The starting design is a 66-residue helical minibinder, and its target is a DUF4783 domain-containing protein from the Bacteroidota/Chlorobiota group. All structures and binding effects described here are computed, not measured.

Target sequence: MLKHLLILFFILFCKQINDLESIIESFDIMNSDKIVNFFDNKTQLNIEGNLYQENNYKSSLILDNFFNDNDISSFNIIHKGDSEDKLIYLLGEYLSSDKIYKILIFVEESDKELKIKEIKIDQRQ

Starting binder: MSVERKLEVFRQMLRRIDPEDPRHLDFAAWLYREAVELWRQGGGSPEAVELLARIRAAIRRLEARR

Folding the sequences together gives this model.
């Protein structure tokens, strides 16, 4: 009994790590279809002050337009962590040829799944 | 997502700023601008004002170390 509980804990812990790494990878490769697979029905996009709360199809197109219109070349995580109420944050940078964009991603664990709650992209001043 | 949940995240980001390391100045400046935006979104709450004051104090220390 105790060994089975420890194995279940380990499996759930590994799953959460893999889900977060999958989210990070989807931004790293700029795969908008994979990114929106982590959305829920309330996920907000804020791109340079423009707010969107759309279905996954439209959200994927919005993200594709951002990546393509700005010739984004790379992604770097600057910071990540969590708050006491299980809200995870990822702070990263996207490099354009002549600009740097800060990207802040809020992720929440709910019922053993990670969901992106909000993405905010702004040009670095 | 609610202003108060974002405030807690920004507090965690501030805890990761080392006010003795001048390389953190750009991050602190960015965090201040984000917190001003959050303060406006929340209608000027006391919690956001406290956060702004703490970030500004960190910036002053970072600028003194440059």

The binder lays its first two helices across the target's strands. Its Met1, in the loop before helix 1, joins Val9 and Met13 of that helix in covering target Leu87, Tyr89, Leu104 and Phe106. Binder Arg5 and Lys6 form salt bridges with acidic target residues. From helix 2, Phe27 and Trp30 rest on target Leu91, while Glu34 and Glu37 pair with target Lys120. Each mutant is compared with its parent, the best design so far.

What's the binding verdict on R16K?

Prediction: Indifferent, with no real change. In helix 1, binder Arg16 only grazes target His79, Lys80, Gly81 and Tyr89. Lysine keeps the positive charge and hydrogen-bonds to Tyr89 and the Lys80 backbone. Such bonds may gain little if they merely replace bonds to water. The starting design remains the parent.

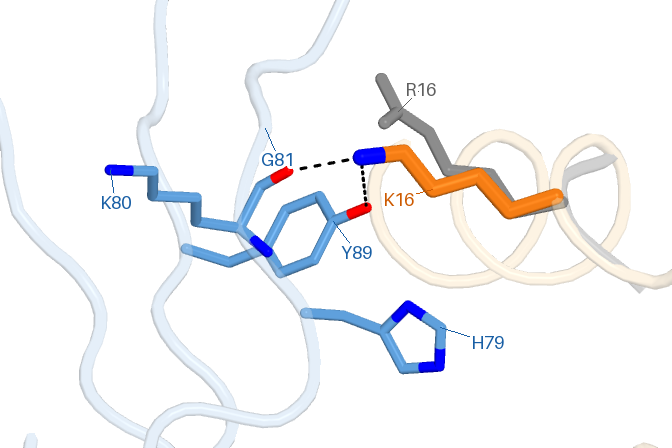
R16K beside target His79, Lys80, Gly81 and Tyr89, with the old side chain gray, the new one orange and target residues blue. These views use one predicted model apiece and draw its polar contacts as dashes; the description keeps to bonds found in a majority of the models.

Does the F27L mutant show enhanced predicted affinity over the parent?

Prediction: Yes, enhanced. Binder Phe27, in helix 2, lies against target His79 and Leu91, whereas the smaller leucine only brushes these and target Ile78 and Lys102. Lighter contact does not itself explain the gain, though a less bulky hydrophobic group may let the helix settle more comfortably. F27L is carried forward.

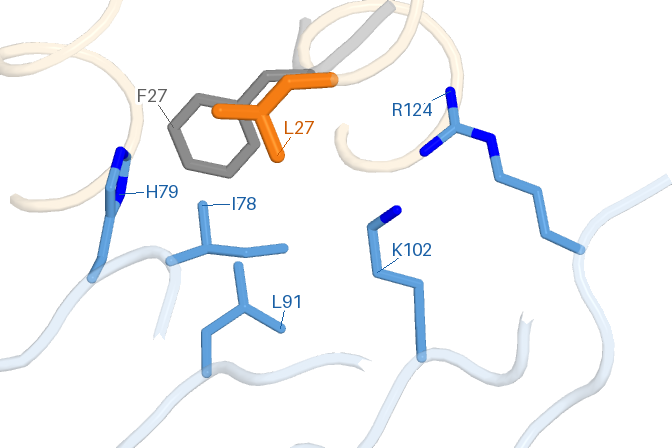
F27L near target Ile78, His79, Leu91 and Lys102.

Is the M1V mutant predicted to bind the target more strongly?

Prediction: Yes, it appears to bind much more strongly. At the binder's N-terminus, valine retains methionine's contacts with target Leu87 and Phe106, and its backbone gains a hydrogen bond to target Glu118. A short, branched side chain may cover this hydrophobic patch with less flexibility to surrender. Elsewhere, binder Leu27 settles against target His79, and binder Glu8 leaves target Ser83 and the similarly charged Glu84, perhaps easing repulsion. M1V joins the parent.

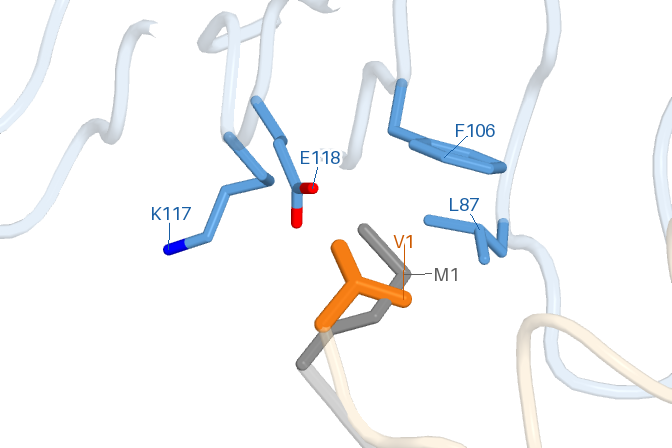
M1V with target Leu87, Phe106, Lys117 and Glu118.

What's the binding verdict on W30S?

Prediction: Unfavorable, with much weaker binding expected. In helix 2, binder Trp30 spreads its ring over target Leu91 and Lys102, but serine reaches only Lys102. Helix 1 also suffers: Gln12 loses its hydrogen bond to the target Asp82 backbone, and Met13 leaves target Leu104. The broad ring probably helps seat the whole binder, and it stays.

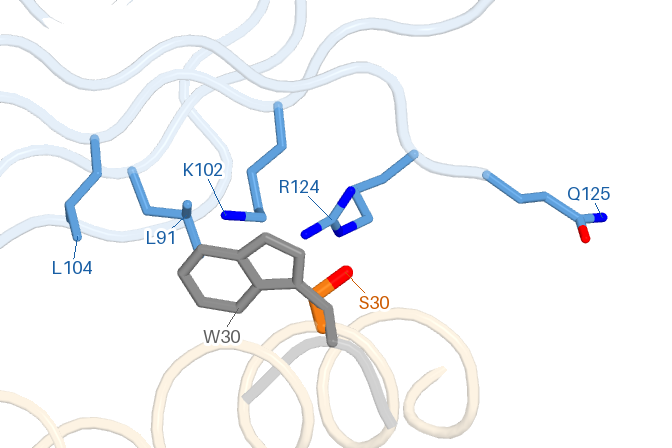
W30S facing target Leu91, Lys102 and Leu104.

Does R5Y enhance the computed affinity over the parent?

Prediction: No, it is diminished. Binder Arg5, in helix 1, forms salt bridges with target Asp85 and Glu108 while leaning on Leu87. Tyrosine contacts target Leu87 and Phe106 and hydrogen-bonds to the Ile88 backbone, and other contacts shift around it. These additions apparently cannot repay the lost charge pairing. The parent keeps Arg5.

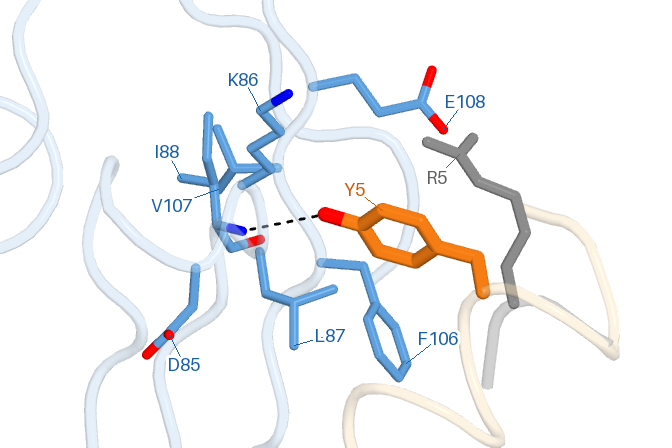
R5Y among target Asp85, Leu87, Ile88, Phe106 and Glu108.

Is the mutant combining Q12R and R16K predicted to bind more strongly?

Prediction: No, it appears comparable. Both substitutions lie in helix 1. Binder Arg12 trades glutamine's hydrogen bond to the target Asp82 backbone for contact with target Ser83. Binder Lys16 preserves arginine's interactions with target His79 and Lys80 and adds a hydrogen bond to Tyr89. Gains and losses may cancel, and neither substitution is kept.

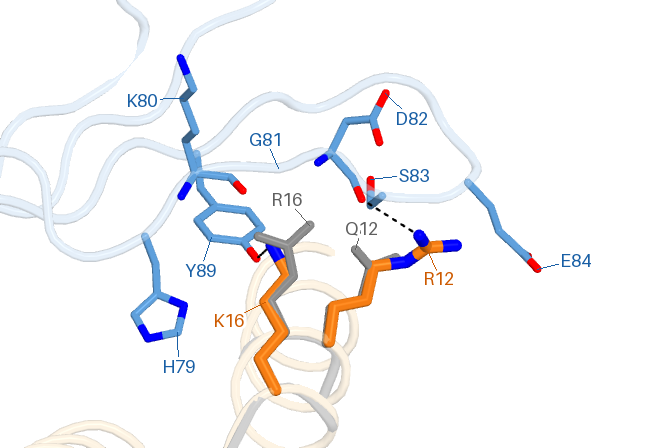
Q12R and R16K along target His79, Lys80, Asp82, Ser83 and Tyr89.

What's the binding verdict on V1Y together with V9I?

Prediction: Unfavorable, with far weaker binding expected. In the parent, the terminal Val1 touches target Leu87 and Phe106, and Val9 in helix 1 touches target Tyr89 and Phe106. The mutant cannot be placed reliably on the target, so its contacts are unknown. Both side chains grow, making crowding plausible, but neither can be singled out. Both valines stay.

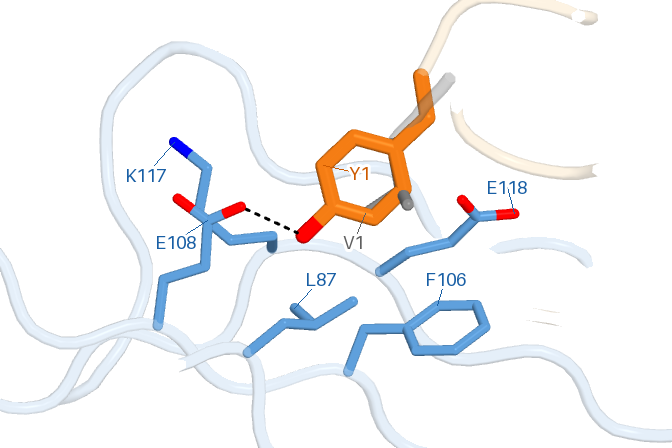
The V1Y site near target Leu87, Phe106 and Glu118.

Does the E4R mutant show enhanced modelled affinity over the parent?

Prediction: No, comparable. Binder Glu4, early in helix 1, has no lasting contact with the target. Arginine reaches target Asp85 to form a salt bridge, while binder Met13 slips off target Leu104. Since binder Arg5 already pairs with Asp85, another positive partner may add little. E4R is set aside.

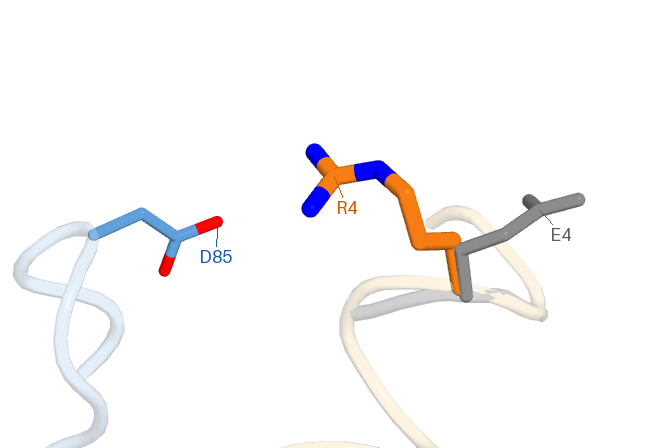
E4R beside target Asp85.

Is the mutant with M13L and E34S predicted to bind the target more strongly?

Prediction: Yes, it appears to bind more strongly. In helix 1, Leu13 keeps methionine's contact with target Tyr89 but not with Leu104. In helix 2, Ser34 gives up glutamate's salt bridge to target Lys120, but also removes a negative charge beside target Asp122. Binder Gln12 now engages target Tyr89, and binder Arg16 moves its hydrogen bond from the target Lys80 backbone to His79. Reduced repulsion or a better fit around Tyr89 could be responsible, so neither substitution gets sole credit. Both are carried forward.

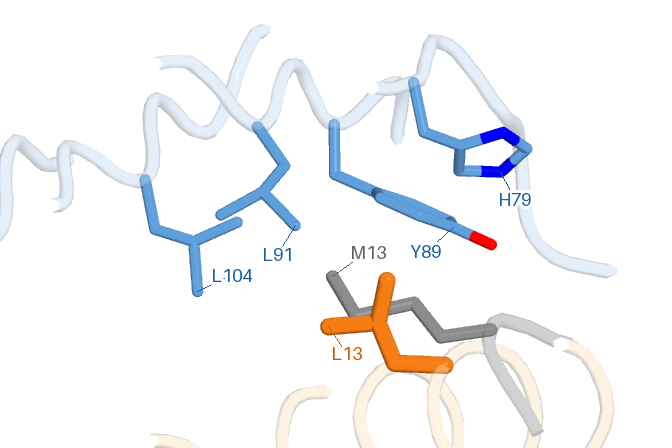
M13L with target His79, Tyr89, Leu91 and Leu104.

What's the binding verdict on Q12K plus R16K?

Prediction: Indifferent, with no real change. In helix 1, Lys12 lies against target Asp82, Ser83 and Tyr89 without glutamine's hydrogen bonds. Binder Lys16 likewise still touches target His79 but loses arginine's hydrogen bond to it. This stretch seems to accept various long polar side chains. The parent is unchanged.

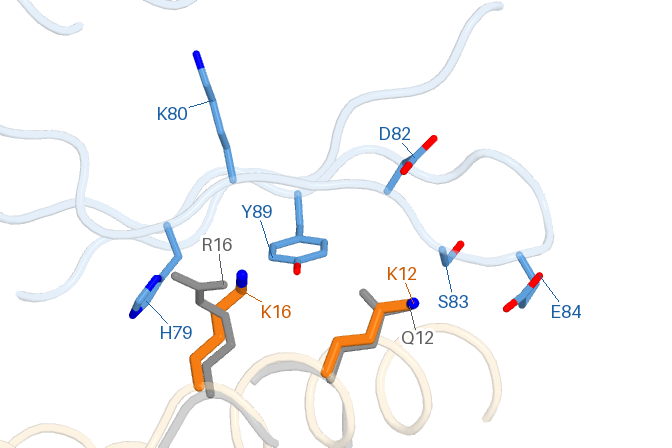
Q12K and R16K near target His79, Asp82, Ser83 and Tyr89.

Do L13Y and R16H together enhance the predicted affinity?

Prediction: No, it is greatly diminished. In helix 1, Tyr13 contacts target His79 and Leu91 in place of leucine's partner, Tyr89. Binder His16 touches His79 without arginine's hydrogen bond. Binder Gln12 loses its hydrogen bonds to target Asp82 and Tyr89, as does binder Glu37 to target Asn46. The new rings may disturb the fit, though this mutant alone cannot separate their effects. Neither is kept.

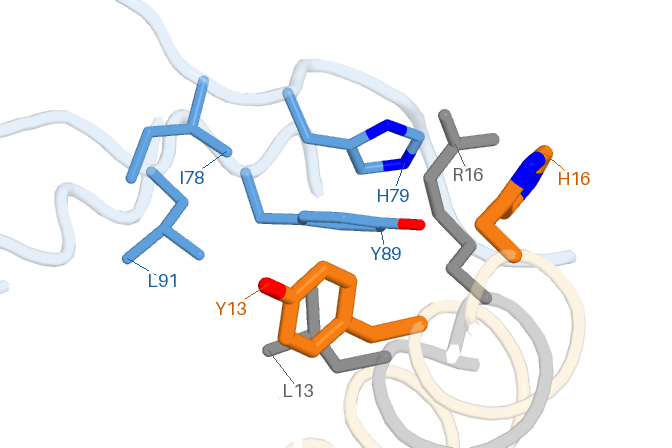
L13Y and R16H with target Ile78, His79, Tyr89 and Leu91.

Is the F10Y mutant predicted to bind more strongly?

Prediction: No, it appears comparable. Either ring at this helix 1 position rests on target Leu104, and the added hydroxyl finds no target partner. Binder Val1 loses touch with target Leu87, and binder Asp26 parts from target Glu93 and Lys102, with little net effect. The parent retains Phe10.

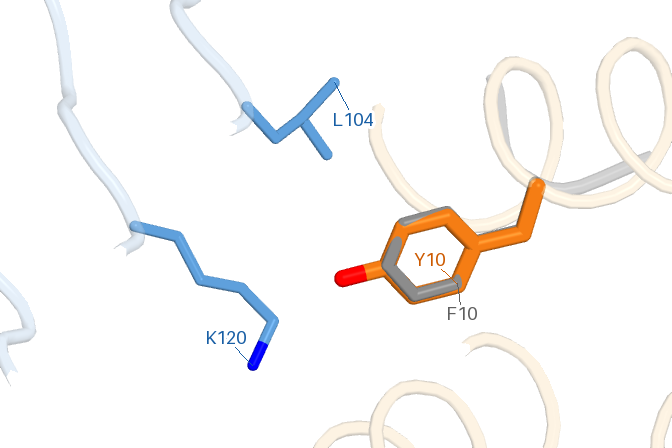
F10Y near target Leu104 and Lys120.

What's the binding verdict on R16K combined with I59V?

Prediction: Indifferent, with essentially no change. In helix 1, Lys16 stays against target His79 but lacks arginine's hydrogen bond, while binder Leu13 gains contact with that histidine. Binder position 59, in helix 3, does not steadily engage the target with either side chain. Both conservative substitutions are left behind.

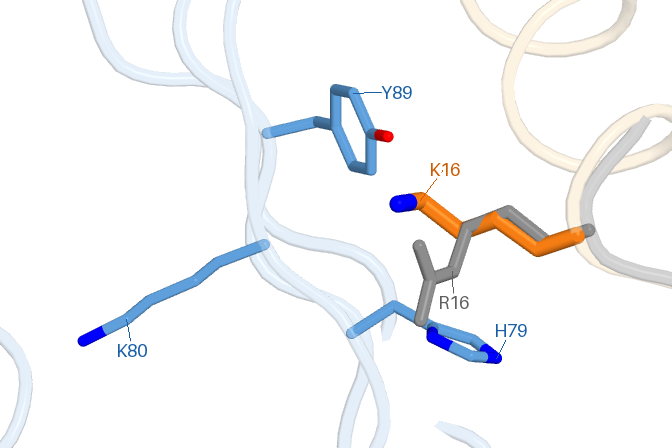
R16K beside target His79, Lys80 and Tyr89.

Does the R54E mutant show enhanced computed affinity over the parent?

Prediction: No, comparable. Neither arginine nor glutamate at this helix 3 position makes persistent contact with the target, which probably explains why even a charge reversal is tolerated. Binder Asp26 loses both an attraction to target Lys102 and a repulsion from target Glu93. The parent keeps Arg54.

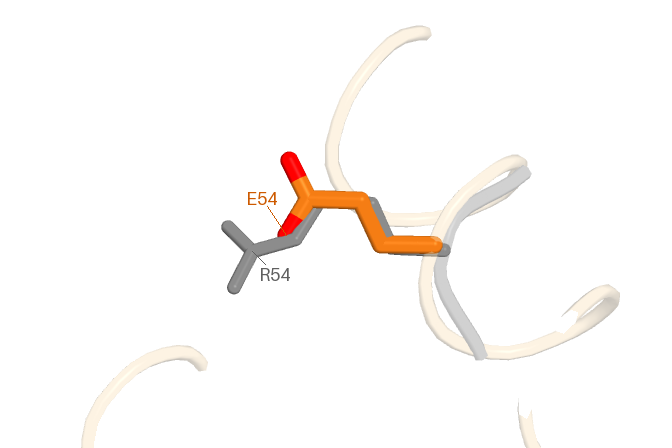
R54E on the binder, with no target residue close enough to be drawn.

Is the S34W mutant predicted to bind the target more strongly?

Prediction: No, it appears to bind more weakly. In helix 2, Ser34 only skims target Lys120 and Asp122. Tryptophan covers target Leu91, Lys102, Leu104 and Lys120 and hydrogen-bonds to Asp122. However, binder Trp30, one turn away, leaves Leu91 and Leu104 for target Asp122, Gln123 and Arg124. The two rings seem to compete for the same hydrophobic surface. Ser34 stays in the binder.

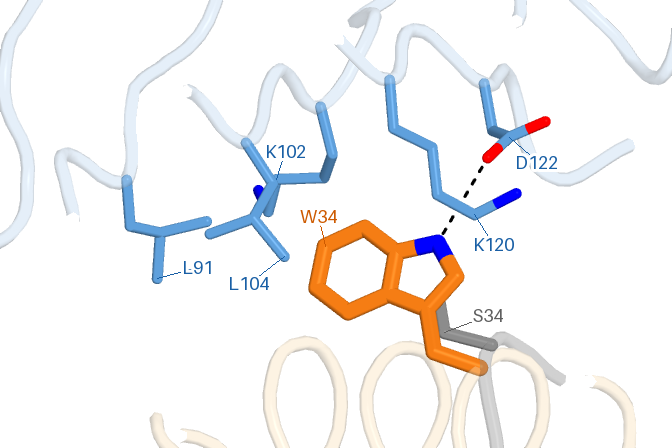
S34W among target Leu91, Lys102, Leu104, Lys120 and Asp122.

What's the binding verdict on E37K?

Prediction: Unfavorable, with weaker binding expected. Binder Glu37, in helix 2, hydrogen-bonds to target Asn46 and forms a salt bridge with target Lys120. Lysine loses both and pairs with target Asp122, placing its positive charge near Lys120. The new bridge apparently cannot offset the losses and the repulsion, so the parent retains Glu37.

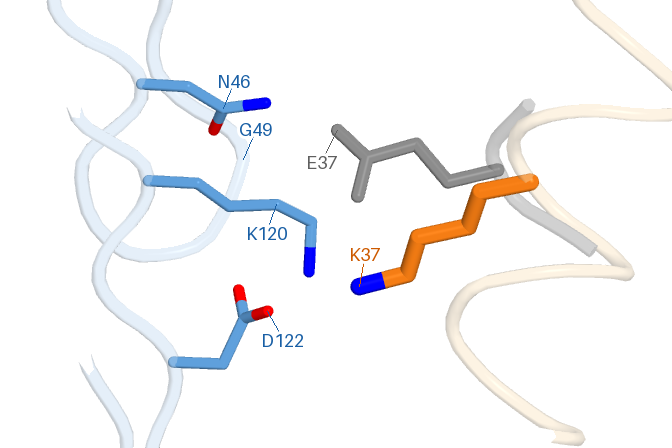
E37K near target Asn46, Lys120 and Asp122.

Does L13Y on its own enhance the predicted affinity over the parent?

Prediction: No, it is greatly diminished. Binder Leu13 rests on target Tyr89, while tyrosine also reaches target Leu91 and His79, hydrogen-bonding to the latter. Its helix 1 neighbor Gln12, however, loses its bond to the target Asp82 backbone. The contacts alone do not explain so large a drop, but the rigid ring may fit poorly where methionine and leucine are accommodated. L13Y could thus account for the earlier result with R16H, and it is not kept.

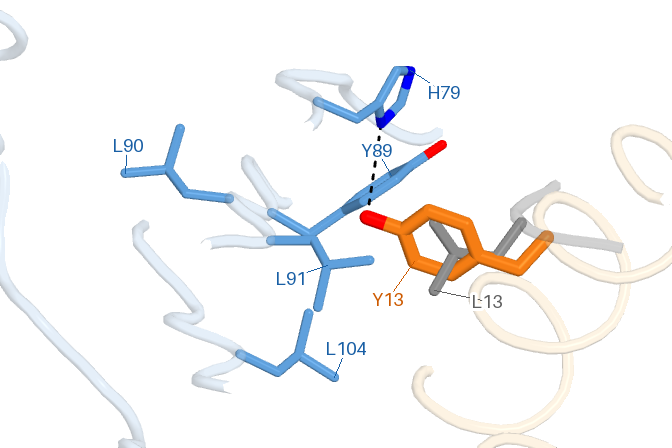
L13Y with target His79, Tyr89, Leu91 and Leu104.

The best design overall carries M1V, M13L, F27L and E34S. It is predicted to bind far more strongly than the starting design, and its interface is modelled with confidence.

Final binder: VSVERKLEVFRQLLRRIDPEDPRHLDLAAWLYRSAVELWRQGGGSPEAVELLARIRAAIRRLEARR

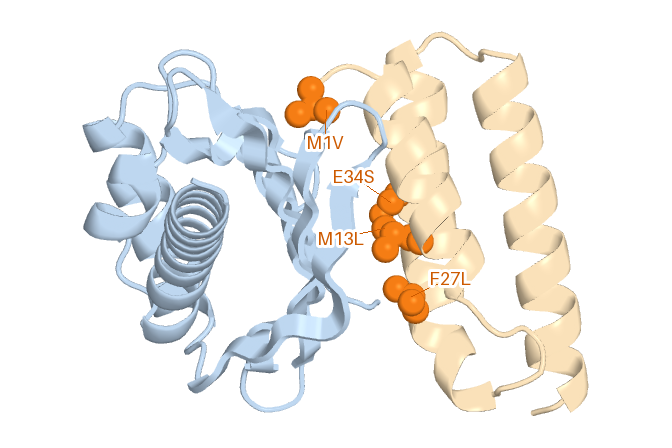
The final complex, with the target pale blue, the binder pale orange and side chains that differ from the start shown as orange spheres.

Against this target, the predictions favor modest aliphatic side chains over the hydrophobic face of the strands. Binder Val1, Val9 and Leu13 cover target Leu87, Phe106 and Tyr89, and leucine is preferred to phenylalanine at binder position 27. A large ring is favored at binder position 30, where tryptophan spans target Leu91, Lys102 and Leu104.

Around this core, the predictions favor complementary charges: binder Arg5 for target Asp85 and Glu108, and binder Glu37 for target Lys120. Binder Lys6 also pairs with target Glu118, though its contribution is untested. Binder positions 12 and 16 accept several long polar residues, position 10 takes phenylalanine or tyrosine, and positions 4, 54 and 59 tolerate the substitutions tried. A small neutral residue appears to suit binder position 34, although its gain is seen only alongside M13L.

The predictions disfavor shrinking binder Trp30 to serine, removing the charge at position 5 or reversing it at 37. They also disfavor tyrosine at 13, tryptophan at 34, and enlarging positions 1 and 9 together. On this surface, added contacts seem to count for less than side chains that fit without disturbing their neighbors.